Editing an antibody Fv against a Bacteroidaceae sensor histidine kinase/response regulator

The site on this target mixed greasy and charged chemistry. Its helices placed methionine, valine and aromatic side chains among lysines and glutamates, and a neighbouring loop exposed backbone groups. A binder had to cover the nonpolar surface without stranding the polar groups beside it. The target was a sensor histidine kinase/response regulator from Bacteroidaceae, possibly just one domain of it. All structures and effects on binding described here were computed, not measured.

Target sequence: MKLRGKLLGLTESDEVKLPEIKSNDSALMERVMRSIQENIANPDFSVESLAEAVGLSRVQLHRKLKELTGLPASDLIRNVRMKHAATLLKENKVNIAQVAYAVGYTNQTYFSTCFRKYWGVSPTDYIEKVSQ

Starting Fv: VH: EVQLVESGGGLVQPGGSLRLSCAASGFSFRFYDMNWVRQAPGKGLEWVANIEFLSGTTYYVDSVRGRFTISRDNAKNSLYLQMNSLRAEDTAVYYCARQLSLFMSPGSLYFGYWGQGTLVTVSS VL: DIQMTQSPSTLSASVGDRVTITCRASQSVNNNLAWYQQKPRKAPKLLIYKASNLQSGVPSRFSGSGSGTEFTLTISSLQPDDFATYYCQQDYLFTITFGGGTKVEIK

Predicted starting complex, target first:
Amino acid sequence: MKLRGKLLGLTESDEVKLPEIKSNDSALMERVMRSIQENIANPDFSVESLAEAVGLSRVQLHRKLKELTGLPASDLIRNVRMKHAATLLKENKVNIAQVAYAVGYTNQTYFSTCFRKYWGVSPTDYIEKVSQ
Amino acid sequence: EVQLVESGGGLVQPGGSLRLSCAASGFSFRFYDMNWVRQAPGKGLEWVANIEFLSGTTYYVDSVRGRFTISRDNAKNSLYLQMNSLRAEDTAVYYCARQLSLFMSPGSLYFGYWGQGTLVTVSS
Amino acid sequence: DIQMTQSPSTLSASVGDRVTITCRASQSVNNNLAWYQQKPRKAPKLLIYKASNLQSGVPSRFSGSGSGTEFTLTISSLQPDDFATYYCQQDYLFTITFGGGTKVEIK
């Protein structure tokens, strides 16, 4: 496995001052996560859609999510989709194309590229590693 | 401040059942994967079970699969471990543990916060 | 499962010594490795995450290095408070395993 993990390493170094979701921010995070989960399969769901759904401007949403999660809104949406995709692959009840569509991708090849960027392995290799 | 407090440990006979609880405070419990980790007296650490916050999916070490059930109640900020068909080798201090951060990169389930543990003794 | 082998299992050292503990993985875990300190009858305490990142509140005499299959925890100048057992832990692709531990005894 060739190391392009320098990007992941740079992202991971930000974890020294790790953000924390505190009790008084739970209501906002619940609305955010509910909106993402309810729209996870919708390929047109965007940062603008999320902002509208939770009653914030795009700038307000970005600022608040960066504070609470350390991530831009677009990265949060992608990470939730990638985590859910891994769960579906682990269950091994549907094929990779079906997983891609279930998490809001219209193109399996593009999905597989994004999955590999996030997880460091292809969806096929992921299934092999977690099914044993 | 993050706090995890286990309870429900005790002495139980082989084949018996016990339910452990972990009360969480100081953070938004529902947004974190939660784990049980155990340590037999004089032995090392062994991961036991995980419950994912996003999907509710559960994972178990092979030695407890089918006998233990991890669950959570987000309204009560509580994590549970139902232990059935207990065996002598299940004797251990059981720790509740929370991941360090919500969206650390893949393979980032580091246990930044631990309870003080609750002792389970399985003996006749 | 990815097996984690720690060495040595026990080590005796004097205050002021440099102490090195090694952890080897049966396959690459990239940098997805943590180190924990545990004192008798206490919960483990996270020292290092992502192989080399020092957790908040941990003294700077602790450092971690390595990637792939071989990792080290170094205590640059052992203090009396460092008498404890140390565990490595990997969490690559949702498999979670700990090393067998290294007990550090003050000589």
């Amino acid at each position: 496995m060739k190391l392009r993990g320098k990007l992941l390493g740079l992202t991971e170094s930000d974890e020294v001052k790790l953000p924390e979701i505190k009790s008084n921010d739970s209501a906002l995070m619940e609305r955010v996560m509910r909106s993402i989960q309810e729209n996870i399969a919708n390929p047109d769901f965007s940062v603008e859609s999320l902002a509208e759904a939770v009653g914030l401007s795009r700038v307000q949403l970005h600022r608040k999510l960066k504070e609470l999660t350390g991530l831009p809104a677009s990265d949060l949406i992608r990470n939730v989709r990638m985590k859910h995709a891994a769960t579906l692959l682990k269950e091994n009840k549907v094929n990779i194309a079906q997983v891609a569509y279930a998490v809001g991708y219209t193109n399996q090849t593009y999905f597989s590229t994004c999955f590999r960027k996030y997880w460091g392995v292809s969806p096929t290799d992921y299934i092999e590693k977690v099914s044993q | 401040e993050v706090q995890l407090v286990e309870s429900g440990g005790g002495l139980v006979q082989p084949g018996g059942s016990l339910r452990l609880s972990c009360a969480a405070s100081g953070f938004s419990f529902r947004f974190y994967d939660m784990n049980w980790v155990r340590q037999a007296p004089g032995k090392g650490l062994e991961w036991v079970a995980n419950i994912e916050f996003l999907s509710g999916t559960t994972y178990y070490v092979d030695s407890v699969r089918g006998r233990f059930t991890i669950s959570r109640d987000n309204a009560k900020n509580s994590l549970y471990l139902q232990m059935n068909s207990l065996r002598a080798e299940d004797t251990a201090v059981y720790y509740c543990a929370r991941q360090l951060s919500l969206f650390m990169s893949p393979g980032s389930l580091y246990f930044g916060y631990w309870g003080q543990g609750t002792l389970v003794t399985v003996s006749s | 499962d990815i097996q984690m082998t720690q060495s040595p299992s026990t080590l005796s050292a004097s205050v002021g010594d440099r102490v090195t503990i090694t952890c080897r993985a049966s396959q690459s875990v990239n940098n997805n490795l943590a180190w924990y300190q545990q004192k008798p009858r206490k919960a483990p305490k996270l020292l290092i995450y992502k192989a080399s990142n020092l957790q908040s509140g941990v003294p700077s005499r602790f450092s971690g290095s390595g990637s792939g299959t071989e990792f080290t925890l170094t205590i640059s100048s052992l203090q009396p408070d460092d008498f404890a057992t140390y565990y490595c832990q990997q969490d690559y692709l949702f498999t979670i395993t700990f090393g067998g531990g290294t007990k550090v005894e003050i000589k």

Heavy-chain residues carry the prefix H:, light-chain residues L:, and target residues none. Numbering runs sequentially along each chain and follows no antibody scheme. Each variant was built on the parent sequence, meaning the best design up to that point.

Variant 1. There was reason to expect that H:R30Y weakened binding. Arginine and tyrosine both lay against E30 from CDR-H1, but only arginine could complement its negative charge, which may explain the result. The binder also shifted, bringing H:L54 onto M33 and taking H:F103 off L71. The edit was dropped.

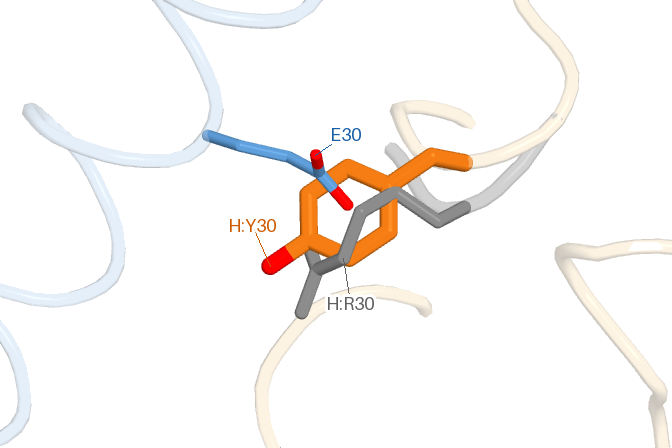
H:R30Y beside E30, with the old side chain gray, the new one orange and target residues blue. Each close-up shows one of several predicted models, with close polar atoms joined by dashes; the discussion ignores those that don't recur across predictions.

Variant 2. Once H:Y32L was in the sequence, predicted affinity was lower. This CDR-H1 tyrosine had hydrogen-bonded to the backbone of I21, whereas leucine had no polar side-chain group and made no lasting contact. The binder moved and H:F31 also left I21, suggesting that the tyrosine helped hold the target loop in place. The parent sequence was kept.

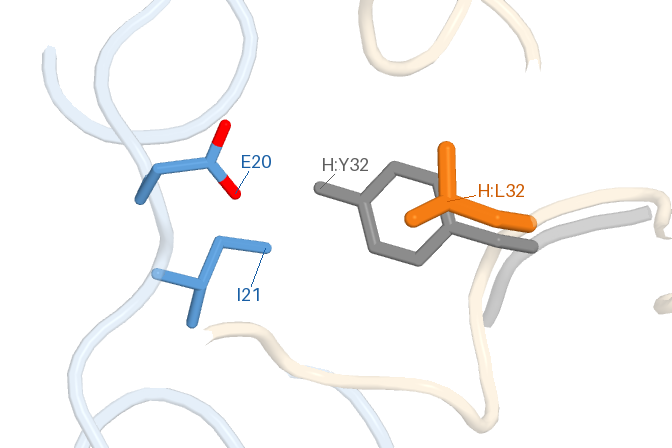
H:Y32L with E20 and I21.

Variant 3. Against the target, the variant with H:F31I, H:L102F and L:L93I was predicted to perform on par with the parent sequence. H:F31 had covered I21, M29, E30 and M33, and isoleucine retained only E30. In CDR-H3, however, the new H:F102 extended from I21 to M29, M33 and T69, so one ring may have compensated for the other. In CDR-L3, L:I93 traded V121 for Y126 and stayed against K129. None of the edits was carried forward.

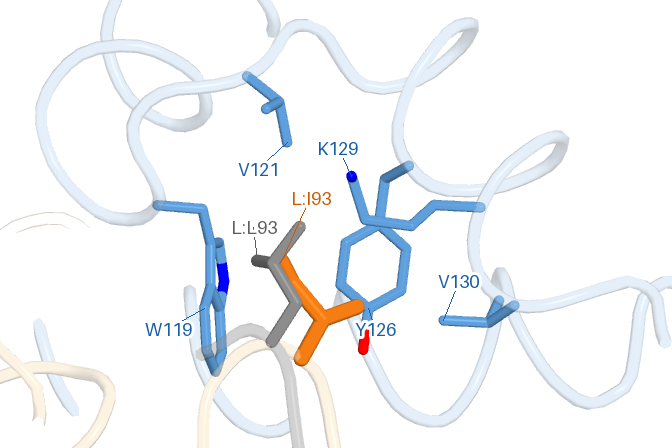
L:L93I with W119, V121, Y126, K129 and V130.

Variant 4. There was reason to expect that H:F27L, H:F31K and H:E52L together made binding far weaker. No reliable bound arrangement emerged, so the new contacts could not be read. H:F27 had only grazed E20, I21 and S23, and H:E52 in CDR-H2 had grazed T87. Placing a charged lysine where H:F31 had covered nonpolar surface was a plausible cost, but it was not isolated. The variant was discarded.

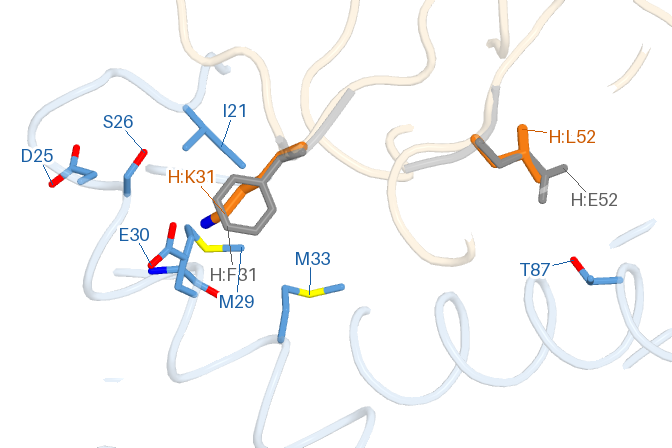
H:F31K and H:E52L laid onto the parent's pose, with I21, M29, E30, M33 and T87.

Variant 5. With H:R30F in place, computed affinity fell. Phenylalanine remained against E30 and also reached R34, but in the shifted complex H:S28 no longer rested against I21, nor L:F94 against Y126. As with tyrosine, a neutral ring seemed a poor replacement for a positive charge beside a glutamate. The arginine stayed.

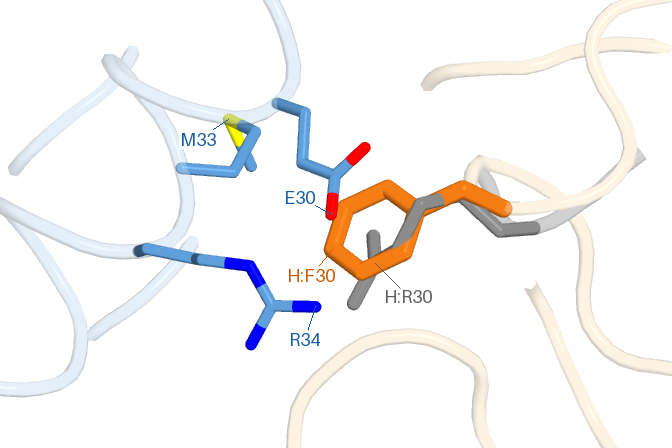
H:R30F with E30, M33 and R34.

Variant 6. The H:S28T variant was predicted to bind about as well as the parent sequence. The CDR-H1 serine had hydrogen-bonded to S26 and to the backbone of I21 and K22. Threonine merely brushed that region, and H:F31 lost M33 as the binder moved. These losses did not explain the even outcome, which suggested that the serine's bonds were dispensable. The edit was not adopted.

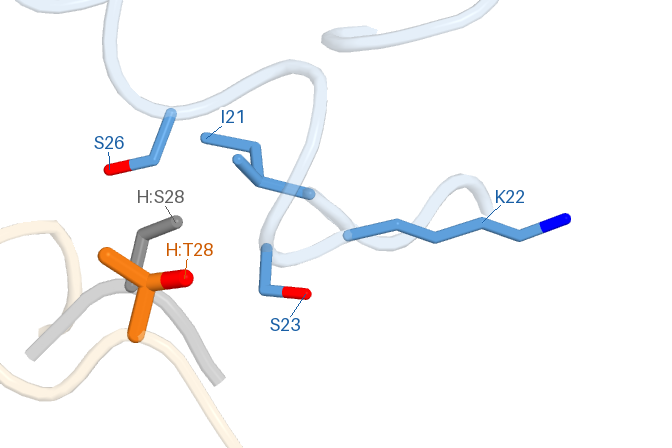
H:S28T with I21, K22, S23 and S26.

Variant 7. There was reason to expect that H:F31V, H:T57Q and L:L93M together weakened binding. Valine, like isoleucine earlier, touched only E30, and this time no ring had been added at H:102 to cover the vacated surface. H:Q57 in CDR-H2 skimmed T87 and E91, while L:M93 added Y126 to the leucine's contacts with V121 and K129. H:Y113 gained a hydrogen bond to E20. The smaller side chain at H:31 was the likeliest cost, and the parent sequence stood.

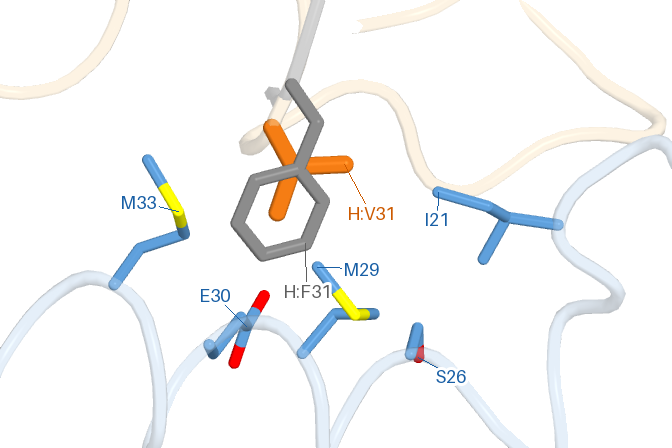
H:F31V with I21, S26, M29, E30 and M33.

Variant 8. Once H:E52R, H:Y59W and H:S101N were in the sequence, predicted affinity was much lower. The complex could not be modelled with confidence. In the parent, H:E52 had grazed T87, H:Y59 in CDR-H2 had lain against K90, and H:S101 in CDR-H3 against L18. Reversing a charge near a helix bearing K83 and K90 may have been unfavorable, although the added bulk at the other positions could also have mattered. All were dropped.

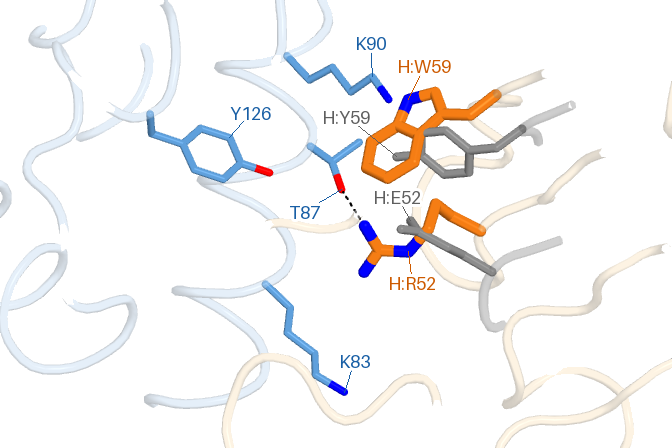
H:Y59W and H:E52R with K83, T87, K90 and Y126.

Variant 9. Against the target, the variant with H:F27Y, H:F31Y and H:S55R was predicted to do worse than the parent sequence. H:Y27 made no persistent contact. H:Y31 kept E30 and M33 and reached R34 but gave up I21 and M29, perhaps because its hydroxyl suited that nonpolar patch poorly. In CDR-H2, where serine had only brushed T87, H:R55 lay along T87 and L88 and formed a salt bridge with E91. H:D33 also paired with K83, but these gains apparently fell short, and the variant was set aside.

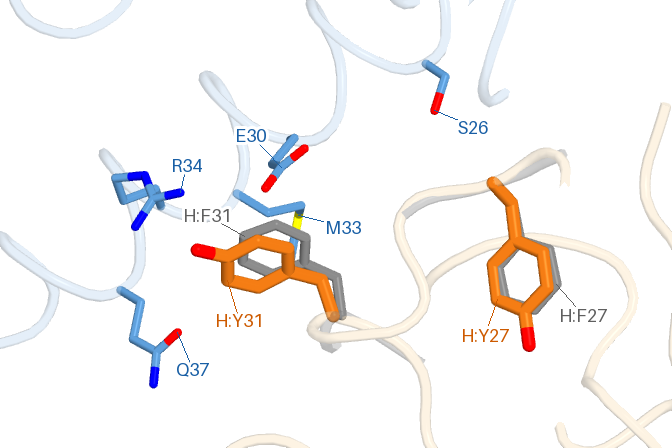
H:F31Y and H:F27Y, with the old binder laid onto the new pose, near S26, E30, M33, R34 and Q37.

Variant 10. There was reason to expect that H:L100I strengthened binding. Both side chains rested against L18 from CDR-H3. The binder shifted, and H:F31 lost M33, H:Y59 lost K90 and H:S101 lost L18, so the contacts did not explain the gain. Isoleucine branches closer to the backbone and may have favored a better loop shape. This variant became the parent sequence.

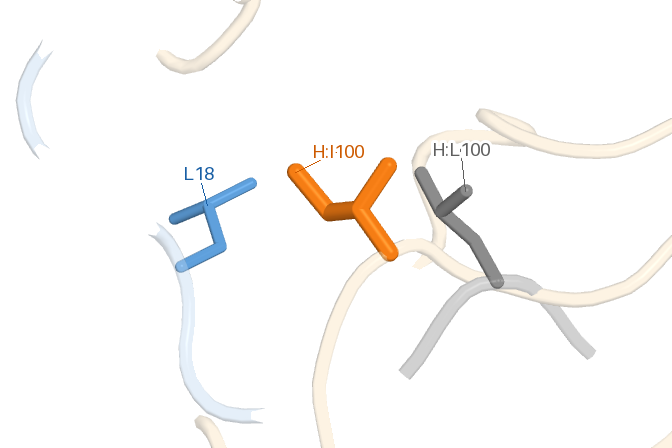
H:L100I beside L18.

Variant 11. With L:S56G in the sequence, predicted affinity was essentially unchanged. The CDR-L2 serine had touched E15 and glycine did not, while H:F31 regained M33. The contact at this edge of the interface appeared to be worth little. The edit was not kept.

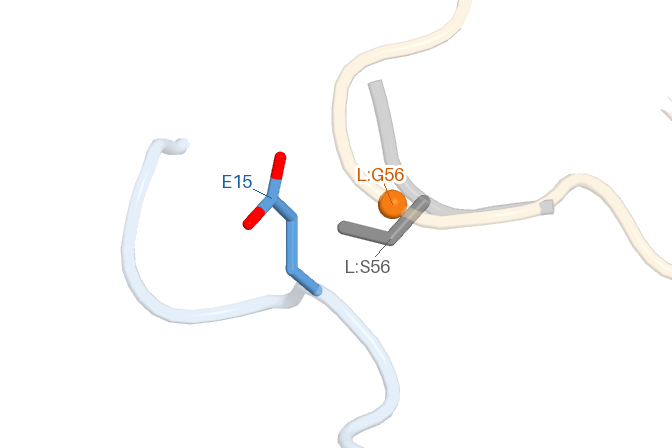
L:S56G beside E15.

Variant 12. The variant with H:S55F, L:Y92R and L:F94L was predicted to outperform the parent sequence. H:S55 had hydrogen-bonded to T87, whereas phenylalanine spread across Q37, V80, K83, H84 and T87. A flat ring suited the valine, the histidine and the hydrocarbon stem of the lysine, making this the likeliest source of the gain, though it was not tested alone. In CDR-L3, L:R92 gave up the tyrosine's faint contact with G120, and L:L94 preserved contact with W119, Y126 and K129. All three edits entered the parent sequence.

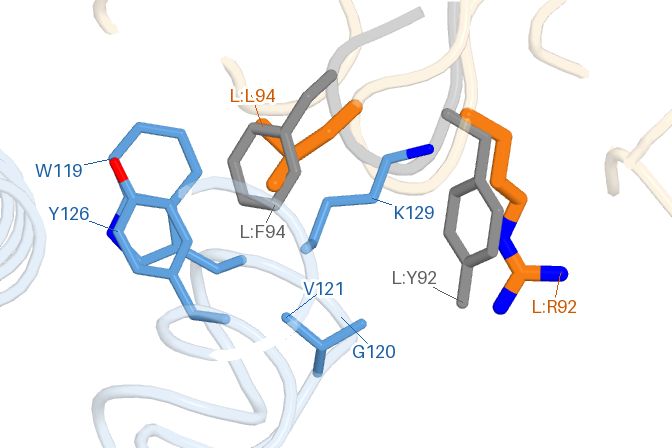
L:F94L and L:Y92R with W119, G120, V121, Y126 and K129.

Variant 13. There was reason to expect that H:Y32E, H:L54Y and H:F103N together weakened binding. Glutamate, like leucine before it, lost the hydrogen bond from H:32 to the I21 backbone. In CDR-H3, the polar H:N103 abandoned the phenylalanine's contacts with V80 and K83 and found no others. H:Y54 in CDR-H2 left K83 and hydrogen-bonded to the backbone of M33 and Q37, while neighbouring H:F55 lost Q37 and T87. Any of these changes could have contributed, and none was retained.

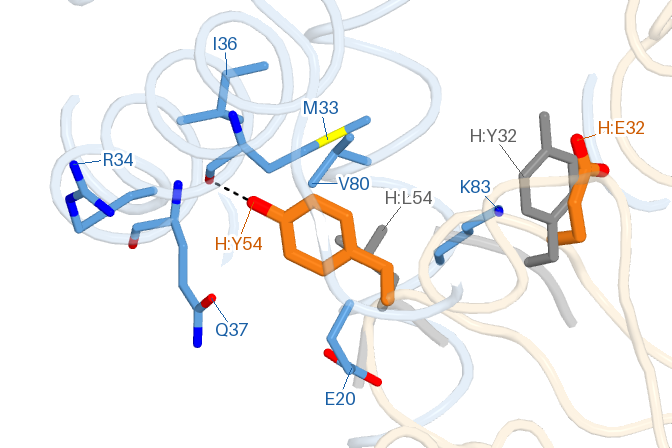
H:L54Y and H:Y32E with E20, M33, Q37, V80 and K83.

Variant 14. Once H:L54I, H:F103I and H:S105A were in the sequence, predicted affinity was higher. H:I54 kept K83 but released V80. H:I103 left V80 and K83 for T69, so a ring there was evidently not essential. H:A105 in CDR-H3 just reached N79, where serine had made no lasting contact. Elsewhere H:F53 settled against M33, and H:S101 met P19 and hydrogen-bonded to its backbone. The smaller side chains may have let the loops seat better, but no single edit could be credited. This variant became the parent sequence.

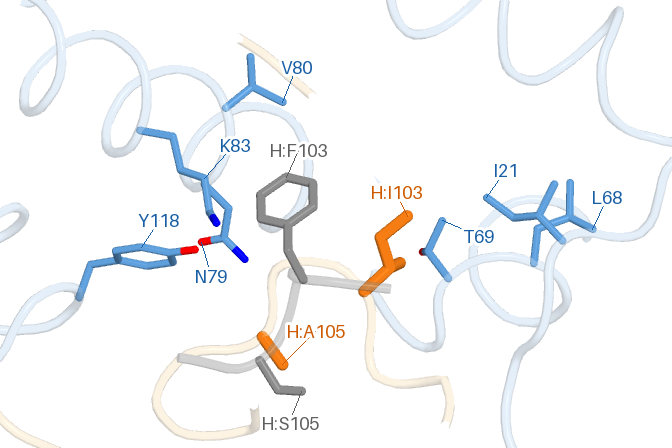
H:F103I and H:S105A with T69, N79, V80, K83 and Y118.

Variant 15. Against the target, the variant with H:F55V, H:I103H and L:Y49I was predicted to perform far worse than the parent sequence. H:V55 touched H84 and T87 but no longer spanned Q37, V80 and K83. H:H103 lost T69, and the framework residue L:I49 only grazed L18, which the tyrosine had lain against. The salt bridge that H:E52 had by then formed with K83 also disappeared. Reduced nonpolar coverage at several places probably added up, and the edits were discarded.

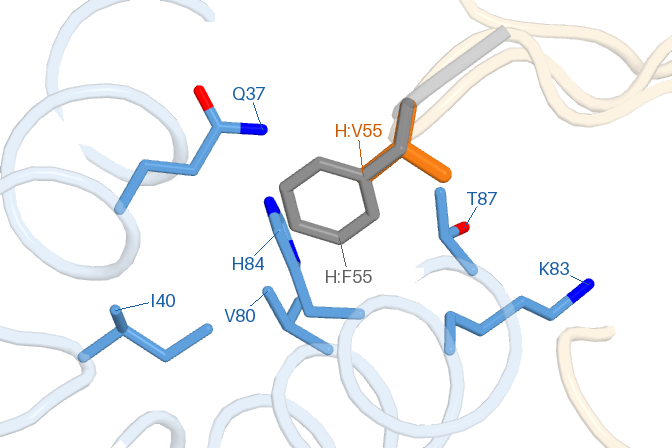
H:F55V with Q37, I40, V80, K83, H84 and T87.

Variant 16. There was reason to expect that H:F55N, L:S56E and L:L94Q together made binding far weaker. H:N55 hydrogen-bonded to H84 but left the rest of the ring's patch, and L:Q94 kept W119 while losing Y126 and K129. L:E56 gained a salt bridge with K17, which apparently could not offset replacing nonpolar side chains with amides. The parent sequence was retained.

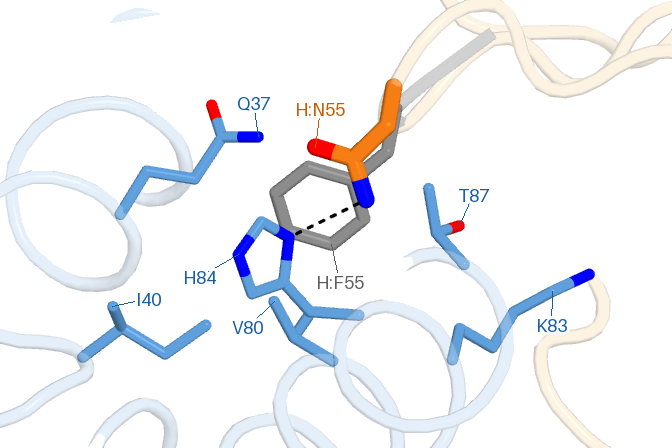
H:F55N with Q37, I40, V80, K83, H84 and T87.

The best design overall was variant 14, carrying H:L54I, H:S55F, H:L100I, H:F103I, H:S105A, L:Y92R and L:F94L. It was predicted to bind far better than the starting Fv, and its interface was modelled with confidence.

Final Fv: VH: EVQLVESGGGLVQPGGSLRLSCAASGFSFRFYDMNWVRQAPGKGLEWVANIEFIFGTTYYVDSVRGRFTISRDNAKNSLYLQMNSLRAEDTAVYYCARQISLIMAPGSLYFGYWGQGTLVTVSS VL: DIQMTQSPSTLSASVGDRVTITCRASQSVNNNLAWYQQKPRKAPKLLIYKASNLQSGVPSRFSGSGSGTEFTLTISSLQPDDFATYYCQQDRLLTITFGGGTKVEIK

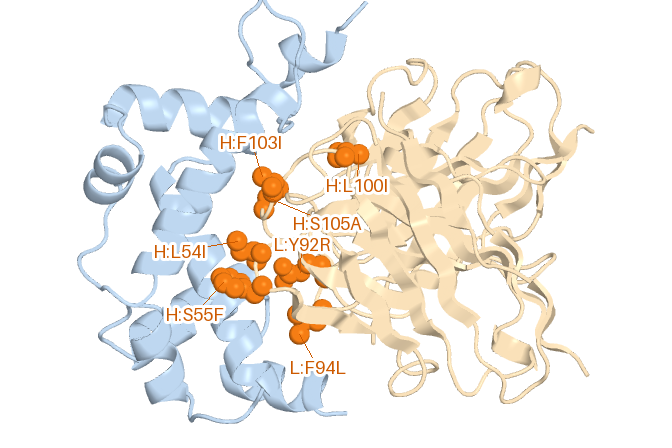
The whole final complex, with the target pale blue, the binder pale orange and side chains that differ from the start as orange spheres.

The predictions favored nonpolar coverage of several patches. These were phenylalanine at H:31 against I21 and M29, phenylalanine at H:55 across Q37, V80, K83 and H84, and isoleucine at H:100 against L18. Leucine at L:94 covered W119 and Y126, isoleucine at H:103 met T69, and the unedited H:M104 lay against L76, N79, V80 and K83. Among the adopted edits, only H:L100I was tested alone.

Around these patches, the predictions favored matched polar groups: arginine at H:30 for E30 and tyrosine at H:32 for the I21 backbone. The final model also paired H:D33 and H:E52 with K83, and H:R98 with E20, while H:28 and L:56 had tolerated small substitutions. The changes to avoid, on these predictions, were an aromatic residue at H:30 and loss of the tyrosine at H:32. Combined edits also argued against small or polar residues at H:55, polar ones at H:103 or L:94, and removing the ring at H:31 without covering its patch another way.